# Reading a Nanobody Interface, Mutation by Mutation

The target is an HhH-GPD domain-containing protein, and the sequence here may be one domain of it. This fold is best known from enzymes that repair DNA.

Target sequence: MLHWFSVDHNDFTKMAAKYGPKLRSALLALPGVGEETADSLLVYVFDQPAFIADKYARNLFSFLGYRRIDTYAKLKRRIKLPANFDDRDAQEFHGLIDEFGKQCKTREQFQKSFLASFSLKNSD

The binder is a nanobody, a single antibody domain that grips mainly through three loops, CDR1, CDR2 and CDR3.

Starting design: QVQLQESGGGTVQPGGSLKLSCSAAPETFRSLFNSGWFRQAPGQEREFVAGIILIFEFTYYADSVKGRFTISRDNAMNAVYLQMNSVKAEDTAVYYCAAGPFFGSSDGGPAYLYWGQGTQVTVSS

Backbone model:
């Protein structure tokens, strides 16, 4: 498994082309690579847009009214990045969520934030 | 139900500027998560131009318009705008405003549920 990166380490673009739509599955097959790590590799190493449904994202969306999103997989299935999101957009969106989550860890803090007045129709 | 209405279309010279607006009624954009602009030239498929995740004011663009076009919204979320700068002949199209929930149900509903009627932009000398 470590040789997977050693063999193709100089051209991540070629590795992405080699696996195509199977790249995420290939990453998940590596020992020690869970869903969050796989999606982070897609975004930051392989220049592929992906939604990273990490703890900050789960907290934010829970505060916004999403229910039954308490695991990575549950939120990941609910969130569809627009098809036109590129990798840079995905990195910036992940960073935005991370920055908000550092400042807003409780429901009380959320209620004081600029987001408290928004509703997400059909959040369930 | 949301109805979207575009305005600001017209004729502009190459290299010029034009600003499109989109309003929502009877509701504002507050109940929507995602909005964007699409365009369609005669004989072509409709293509994405620019999008905005409204509550974050997070913007994203088609490669063909990056650096030339800017999507924005007003603070009250009554309108979404497309500022078109350095326009080219290839930007000639009917421009459509679209909006909807950014995050659909588990059954994969579309990101854009509501569409305007379109406004013509013509780039000509």
């Amino acid at each position: 498994m470590l040789h997977w990166f050693s063999v193709d380490h100089n051209d991540f673009t070629k590795m992405a082309a080699k696996y195509g739509p199977k790249l995420r599955s290939a990453l998940l097959a590596l020992p020690g690579v869970g869903e969050e790590t796989a999606d982070s590799l897609l975004v930051y190493v392989f220049d592929q847009p992906a939604f990273i449904a990490d703890k900050y994202a789960r907290n934010l969306f829970s505060f916004l009214g999403y229910r039954r999103i308490d695991t990575y997989a549950k939120l990941k299935r609910r969130i569809k990045l627009p098809a036109n999101f590129d990798d840079r957009d995905a990195q910036e969106f992940h960073g935005l969520i991370d920055e908000f989550g550092k400042q807003c860890k409780t429901r009380e803090q959320f209620q004081k934030s600029f987001l408290a007045s928004f509703s997400l129709k059909n959040s369930d | 139900q949301v109805q979207l209405q575009e305005s600001g279309g017209g004729t502009v010279q190459p290299g010029g500027s034009l600003k499109l607006s989109c309003s929502a009624a009877p509701e504002t954009f507050r109940s929507l998560f995602n909005s964007g602009w699409f365009r369609q030239a005669p004989g072509q498929e409709r293509e994405f131009v620019a999008g905005i995740i409204l509550i974050f004011e997070f913007t994203y663009y088609a490669d063909s318009v990056k650096g030339r076009f800017t999507i924005s919204r007003d603070n009250a979320m009554n309108a979404v705008y497309l500022q078109m700068n350095s326009v080219k002949a290839e930007d000639t199209a009917v421009y459509y405003c679209a909006a909807g929930p950014f995050f659909g149900s588990s059954d994969g509903g579309p990101a854009y549920l509501y569409w305007g009627q379109g406004t013509q932009v013509t780039v000509s000398s």

Residues are numbered sequentially along each chain as shown, not by an antibody scheme. The structures are models, and every verdict on binding rests on computed interface scores, not on experiments.

How does the starting design sit? Its CDR2 carries most of the modelled contact. Phe56 lies among the target's Leu60, Phe93, Leu96 and Leu115, while Ile55 touches Leu64, Leu115 and Phe118. Ile53 meets Phe85 and Phe93. Phe58 covers Phe85 and Phe93 but also sits over two acids, Asp89 and Glu92. Tyr60 rests on Pro82 and Phe85. Around this greasy centre, Glu27 in CDR1 pairs with the target's Lys121, framework Lys66 pairs with Asp86, and Phe103 in CDR3 leans on Ile79.

Each design below is compared with the template, the best design so far.

## Phe58 to Arg with Tyr60 to Met

Problem: Two CDR2 aromatics change together, Phe58 to Arg and Tyr60 to Met. Can a positive charge and a flexible, greasy chain replace two rings?

Solution: This design is predicted to bind more weakly, so the template stays. Phe58 had covered Phe85, Asp89, Glu92 and Phe93, and Tyr60 had rested on Pro82 and Phe85. Neither new side chain is placed reliably by the model, so the contacts do not explain the loss, and the blame cannot be divided between the two mutations.

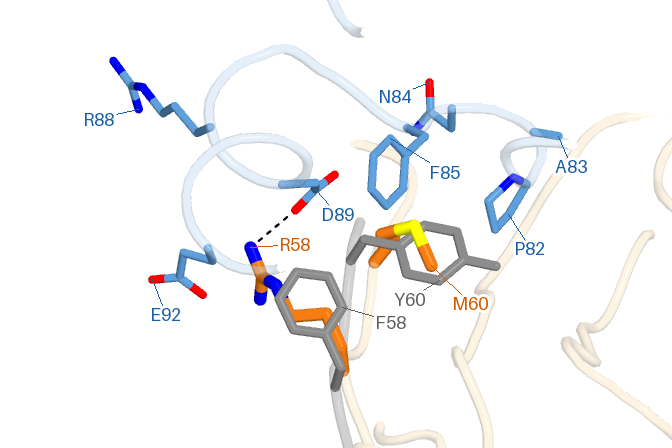
Phe58 to Arg and Tyr60 to Met, with old side chains in gray, new ones in orange and target residues including Pro82, Phe85, Asp89 and Glu92 in blue. Only one of the repeated predictions is pictured each time, with dashes for its possible hydrogen bonds; the text counts only contacts that most of the models share.

## Phe58 to Lys

Problem: Phe58 alone becomes Lys, with Tyr60 left in place. What does a single positive charge do at this spot in CDR2?

Solution: It is predicted to bind far more tightly, and Lys58 enters the template. Phe58 had laid a ring over two phenylalanines and two acids. Lys58 instead forms salt bridges with the target's Asp89 and Glu92 and also touches Leu96. The likely reason is charge: a lysine can pair with acids that a phenylalanine can only cover. The binder also shifts, and CDR1 gains contacts, with Arg30 meeting Ser117 and Ser119 and Phe33 meeting Phe118.

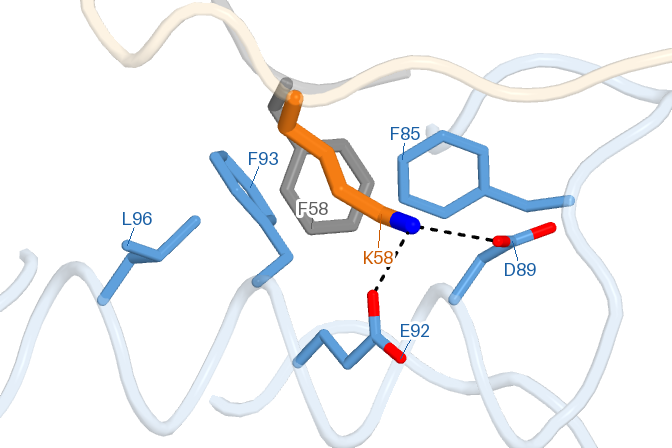
Phe58 to Lys, shown with the target's Phe85, Asp89, Glu92, Phe93 and Leu96.

## Tyr60 to Lys

Problem: Two positions along CDR2, Tyr60 becomes Lys. Does a second lysine help as well?

Solution: No; the design is predicted to bind far more weakly, and the template is kept. Tyr60 lies against the target's Pro82, Asn84 and Phe85, whereas the model finds no dependable position for Lys60. A flexible charged chain is probably a poor stand-in for an aromatic ring beside a proline and a phenylalanine.

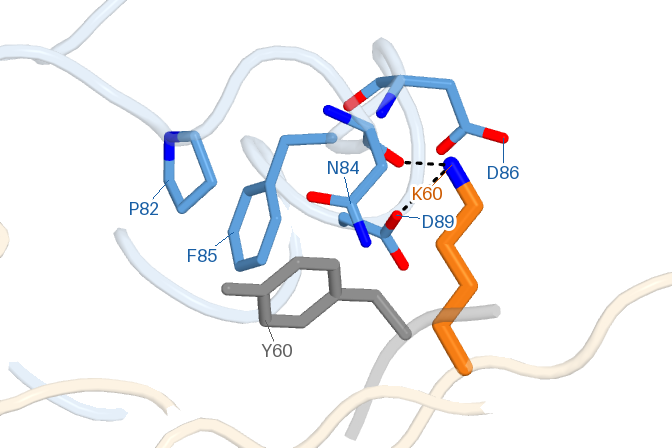
Tyr60 to Lys, shown with the target's Pro82, Asn84, Phe85, Asp86 and Asp89.

## Tyr60 to Arg with Phe102 to Leu

Problem: Tyr60 becomes Arg while, in CDR3, Phe102 becomes Leu. Can arginine hold the CDR2 site, and does the smaller CDR3 side chain matter?

Solution: The pair is predicted to bind far more weakly, leaving the template unchanged. Tyr60 gives up its contacts with Pro82, Asn84 and Phe85, and Arg60 has no trustworthy placement. Phe102 has no steady target contact in this template, and Leu102 is not placed clearly either. Losing the ring at 60 is a plausible cause, but the share of each mutation remains unknown.

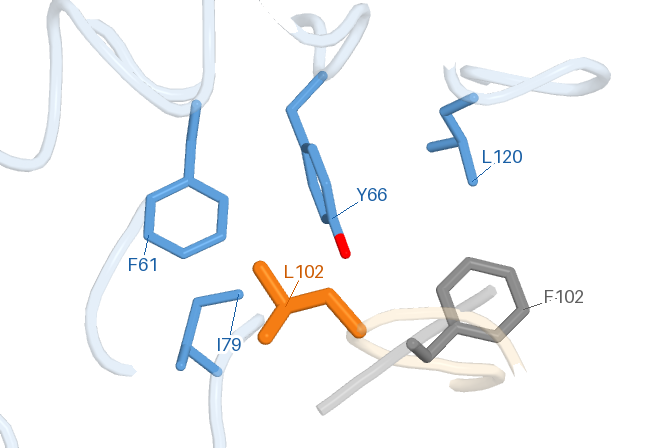
Phe102 to Leu, with the variant laid onto the earlier design's pose, near the target's Phe61, Tyr66, Ile79 and Leu120.

## Lys58 to Met

Problem: Lys58 becomes Met, a chain of similar reach without the charge. Is reach enough?

Solution: Apparently not, since this design is predicted to bind far more weakly and is set aside. Lys58 had paired with Asp89 and Glu92. Met58 ends up against the target's Leu64, Phe118 and Leu120, in a different overall pose. The simplest inference is that an uncharged side chain cannot replace the salt bridges, even when it finds greasy neighbours.

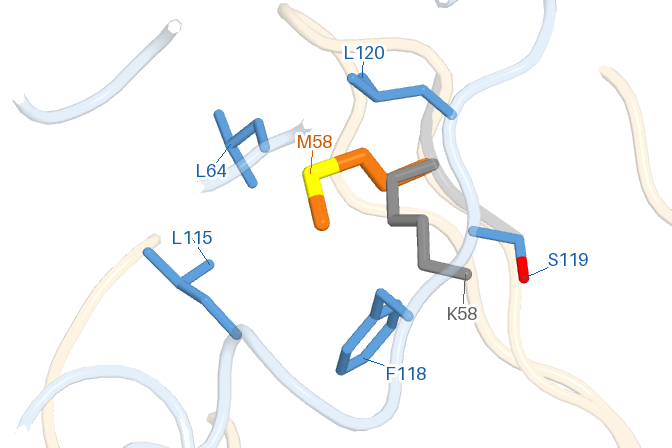
Lys58 to Met, with the old binder laid onto the new pose, near the target's Leu64, Leu115, Phe118, Ser119 and Leu120.

## Ser31 to Val with Ser106 to Ala

Problem: Two small serines lose their hydroxyls: Ser31 in CDR1 becomes Val, and Ser106 in CDR3 becomes Ala. Does the interface notice?

Solution: Hardly; predicted binding is about the same, and the template is retained. Ser31 rests on the target's Lys121, and Val31 makes only slight contact with Ser119, Leu120 and Lys121. Ser106 sits by Arg77, while Ala106 just grazes Arg77 and Lys80. These light contacts probably contribute little, though two opposing effects could also cancel.

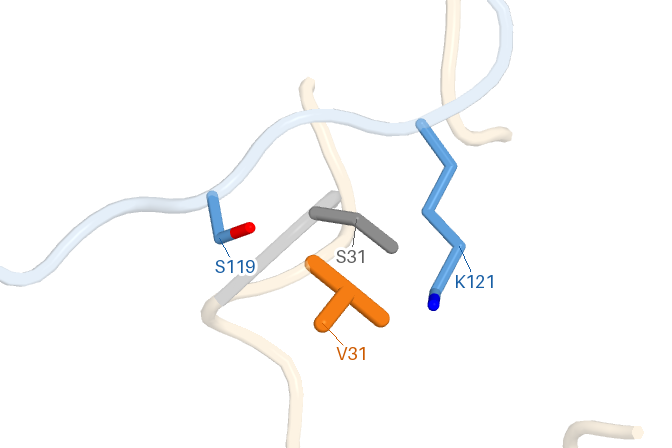
Ser31 to Val, shown with the target's Ser119 and Lys121.

## Tyr60 to Glu

Problem: Tyr60 now becomes Glu. Would a negative charge suit this site in CDR2?

Solution: The design is predicted to bind far more weakly, so Tyr60 remains. The ring's contacts with Pro82, Asn84 and Phe85 have no reliable replacement, because Glu60 is not confidently positioned. As with Lys60, a charged chain without a ring probably suits this patch badly.

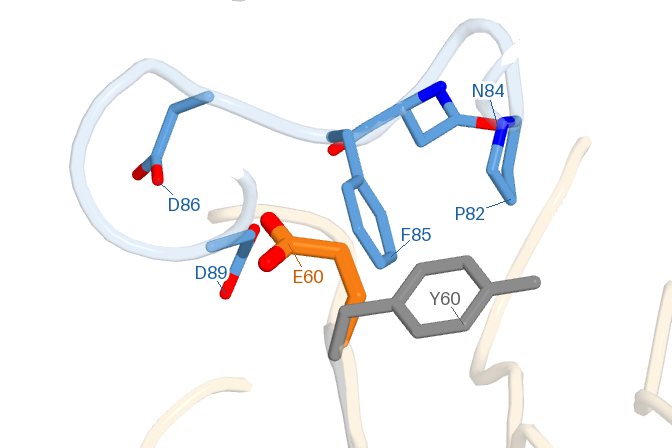
Tyr60 to Glu, with the variant laid onto the earlier design's pose, near the target's Pro82, Asn84, Phe85, Asp86 and Asp89.

## Lys58 to Phe with Ser106 to Leu

Problem: Lys58 returns to the original Phe, and Ser106 in CDR3 becomes Leu. Can more greasy surface make up for a lost charge?

Solution: It is predicted to bind far more weakly, and the template stands. Phe58 again covers Phe85, Asp89, Glu92 and Phe93, but the salt bridges are gone. Leu106 finds no steady partner on the target. Phe33 swaps Phe118 for Phe61, and Phe56 loses Phe100. Losing the charge pairing is the likelier cause, though this pair alone cannot prove it.

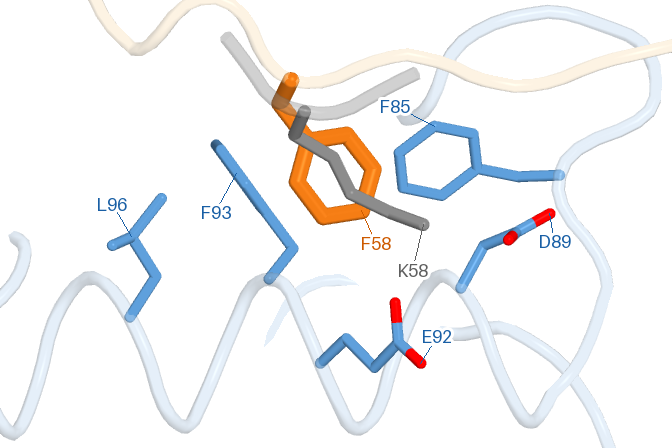
Lys58 to Phe, shown with the target's Phe85, Asp89, Glu92, Phe93 and Leu96.

## Lys58 to Phe with Pro101 to Asn

Problem: Lys58 becomes Phe again, this time alongside Pro101 to Asn in CDR3. Does a different partner change the result?

Solution: This design too is predicted to bind far more weakly and is not carried forward. Here Phe58 has no steady target contact at all, and the binder shifts. Arg30 loses Ser117 and Ser119, and Phe33 loses Phe118. Pro101 had only grazed Leu120, and Asn101 holds nothing steadily. The missing salt bridges offer a reasonable explanation, but the two mutations are not separated.

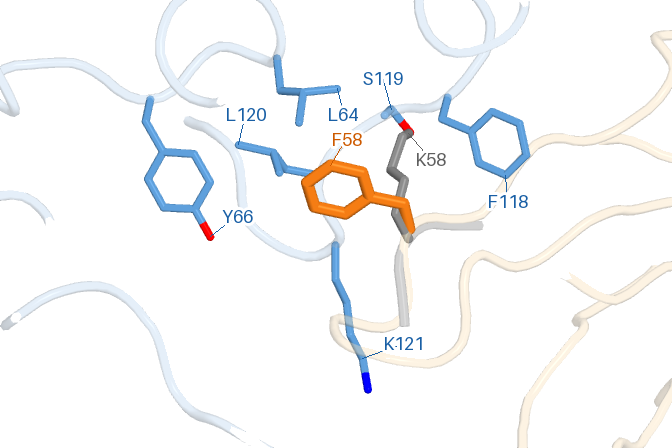
Lys58 to Phe, with the old binder laid onto the new pose, near the target's Leu64, Tyr66, Phe118, Ser119, Leu120 and Lys121.

## Ile53 to Val with Phe103 to Glu

Problem: In CDR2, Ile53 is trimmed to Val, and in CDR3, Phe103 becomes Glu. Is a greasy ring worth trading for a negative charge?

Solution: The pair is predicted to bind more tightly, and both mutations join the template. Val53 keeps the contacts with Phe85 and Phe93. Phe103 had touched the target's Phe61 and Ile79, whereas Glu103 forms a salt bridge with Arg78. Pro110 also comes to rest on Lys80. The new pairing of opposite charges is a likely source of the gain, but no variant tests either mutation alone.

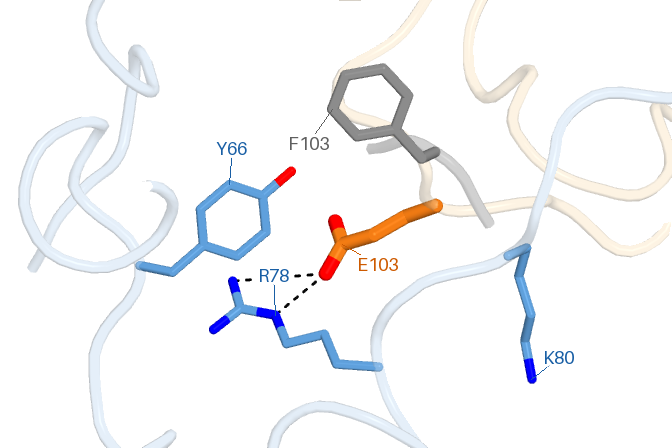
Phe103 to Glu, with the old binder laid onto the new pose, near the target's Tyr66, Arg78 and Lys80.

## Phe56 to Val

Problem: Phe56, in the middle of CDR2, shrinks to Val. How much does the size of this side chain matter?

Solution: A great deal, it seems: the design is predicted to bind far more weakly, and Phe56 stays. The ring reaches the target's Leu60, Phe93, Leu96, Ile97, Phe100 and Phe114, while Val56 keeps only Phe93 and Leu96. Small gains elsewhere, such as Val53 meeting Pro82, do not compensate. Val is still greasy, so lost size is the natural inference.

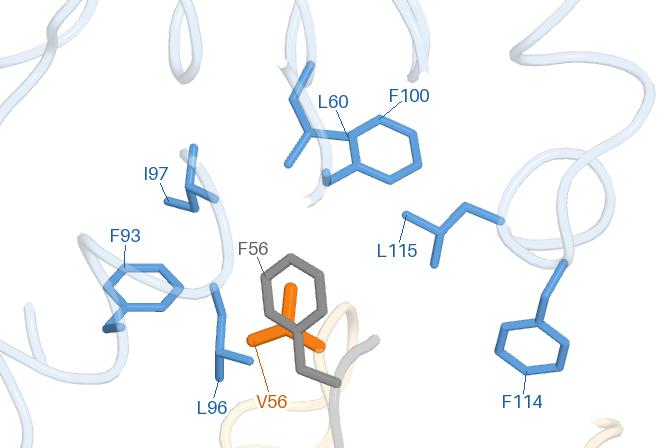
Phe56 to Val, shown with the target's Leu60, Phe93, Leu96, Ile97, Phe100, Phe114 and Leu115.

## Lys58 to Phe

Problem: Lys58 becomes Phe with no other change. What does this position do on its own?

Solution: The design is predicted to bind far more weakly, so Lys58 is kept. Phe58 touches Phe85, Asp89, Glu92, Phe93 and Leu96, a broad set of neighbours, yet it forms no salt bridge. Pro110 also lets go of Lys80. With no second mutation to share the blame, the result supports the view that charge pairing with the two acids outweighs greasy cover here.

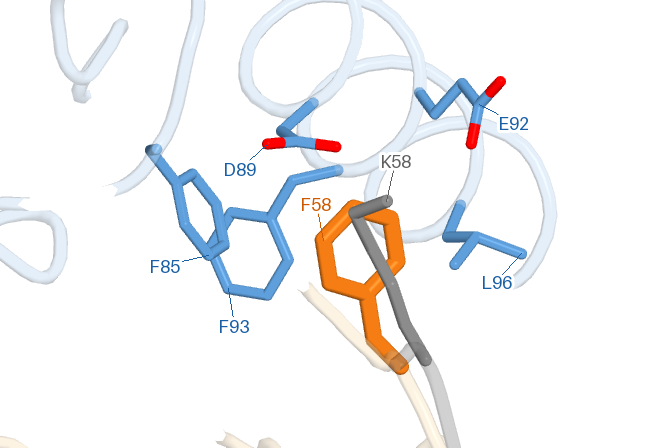
Lys58 to Phe as a single mutation, shown with the target's Phe85, Asp89, Glu92, Phe93 and Leu96.

## Ile55 to Met with Tyr112 to Leu

Problem: Ile55 in CDR2 becomes Met, and Tyr112 in CDR3 becomes Leu. Are these greasy side chains interchangeable with the originals?

Solution: Together they are predicted to bind far more weakly, and the template does not change. Ile55 sits against the target's Leu115 and Phe118, while Tyr112 only brushes Pro82. Neither replacement has a dependable position, so the contacts leave the cause open, and neither mutation can be singled out.

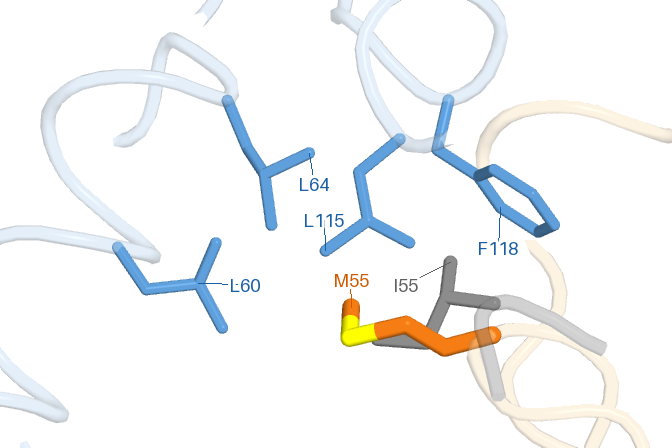
Ile55 to Met, shown with the target's Leu60, Leu64, Leu115 and Phe118.

## Tyr60 to Trp

Problem: Tyr60 becomes Trp, a larger aromatic. Does the site have room for it?

Solution: It appears so, as this design is predicted to bind more tightly, and Trp60 enters the template. Tyr60 had rested on Pro82 and Phe85. Trp60 keeps both, adds Asn84 and Asp89, and its side chain hydrogen-bonds to the backbone of the target's Ala83. A bigger ring that can still hydrogen-bond plausibly accounts for the gain. Nearby, Phe48 meets Ala83, and Thr28 gains a hydrogen bond to Lys121.

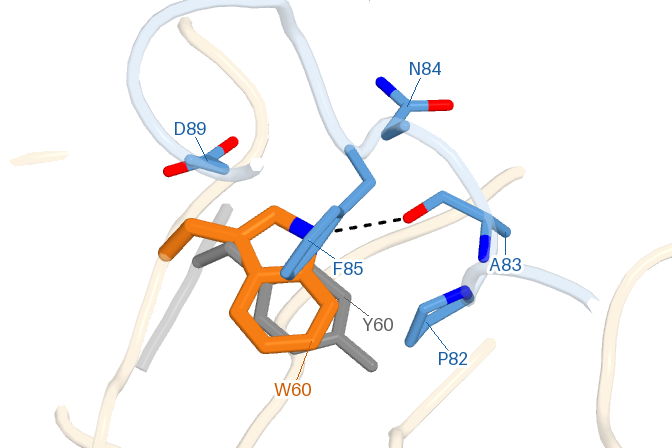
Tyr60 to Trp, shown with the target's Pro82, Ala83, Asn84, Phe85 and Asp89.

## Lys58 to Ser with Tyr112 to Val

Problem: Lys58 becomes Ser, and Tyr112 becomes Val. What happens when a charge and a ring both give way to smaller side chains?

Solution: The design is predicted to bind far more weakly, and neither mutation is adopted. Lys58 pairs with Asp89 and Glu92. Tyr112 now lies on Pro82 and Ala83, with its side chain hydrogen-bonded to the backbone of Ala83. Neither Ser58 nor Val112 is placed with confidence. Serine carries no charge to satisfy the acids, which probably hurts, but the cost of losing Tyr112 cannot be separated.

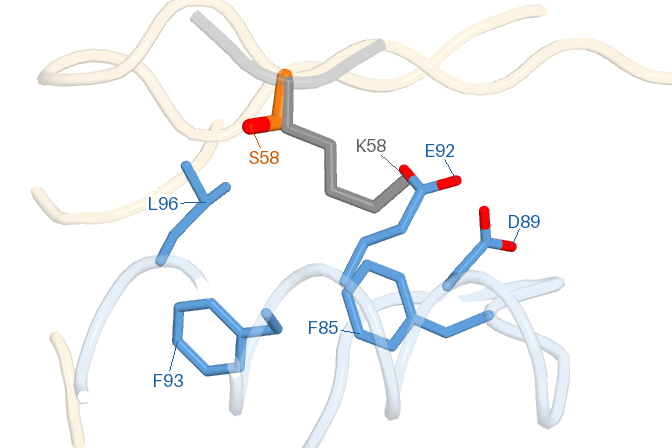
Lys58 to Ser, with the variant laid onto the earlier design's pose, near the target's Phe85, Asp89, Glu92, Phe93 and Leu96.

## Phe102 to Asp

Problem: In CDR3, Phe102 becomes Asp. Can a small acid work where a ring has been?

Solution: It is predicted to bind far more weakly, so Phe102 is retained. In this template the ring lies among the target's Phe61, Ile79, Pro82 and Phe93, and the residue shares a backbone hydrogen bond with Lys80. Asp102 holds only Tyr66, through contact and a hydrogen bond. A charged side chain is likely a poor match for so greasy a setting. Thr28 also loses its hydrogen bond to Lys121.

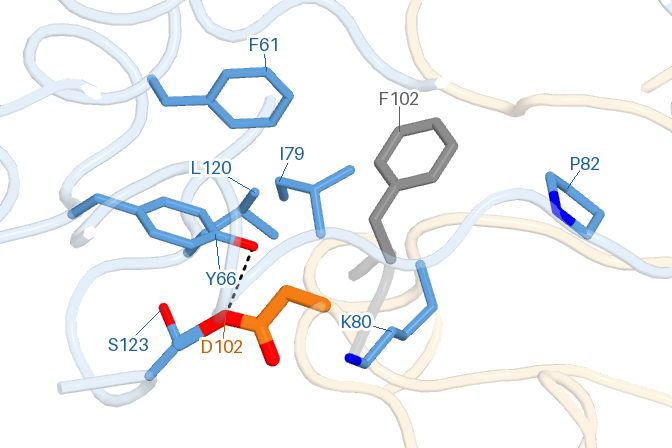
Phe102 to Asp, shown with the target's Phe61, Tyr66, Ile79, Lys80, Pro82, Leu120 and Ser123.

## The best design

The overall best is the template carrying Phe58 to Lys, Ile53 to Val, Phe103 to Glu and Tyr60 to Trp. It is predicted to bind far more tightly than the starting design.

Final design: QVQLQESGGGTVQPGGSLKLSCSAAPETFRSLFNSGWFRQAPGQEREFVAGIVLIFEKTWYADSVKGRFTISRDNAMNAVYLQMNSVKAEDTAVYYCAAGPFEGSSDGGPAYLYWGQGTQVTVSS

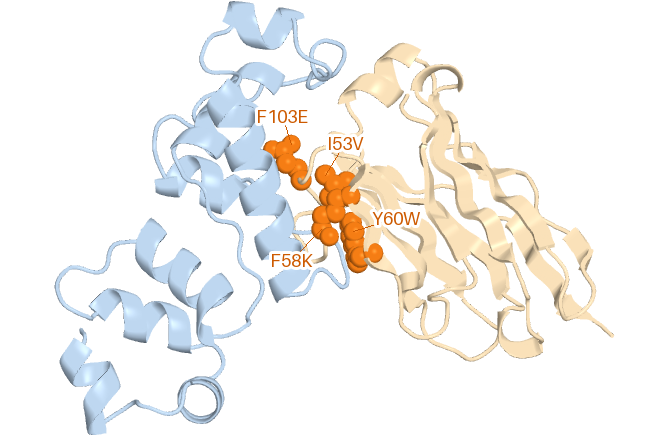
The whole final complex, with the target in pale blue, the binder in pale orange and the side chains that differ from the start as orange spheres.

## What this target wants from a binder

The predictions favor a greasy core ringed by well-placed charges. At binder position 58, facing Asp89 and Glu92, they favor lysine. Phe is far weaker there even as a single mutation, and so is Met; Ser fails only in company, and Arg was seen only beside Met60, so its own merit is open.

Position 60, against Pro82 and Phe85, calls for a large aromatic, with Trp ahead of Tyr. Lys and Glu are costly there, and Arg and Met appear only in losing pairs. Position 56 needs the full size of Phe to fill the pocket around Leu60, Phe93 and Phe100. In the later pose, position 102 also favors Phe, and an acid there is best avoided.

Some lessons are softer. Glu103 opposite Arg78 looks useful, and Val53 is at least tolerated, but the two arrived together. Ile55 and Tyr112 seem worth keeping, though they were never tested singly. Positions 31 and 106 offer little leverage in the one pair that changed both. The broad advice is to match the target's acids with a base, fill its greasy pocket with rings, and avoid trading either for a side chain that is merely similar in length or greasiness.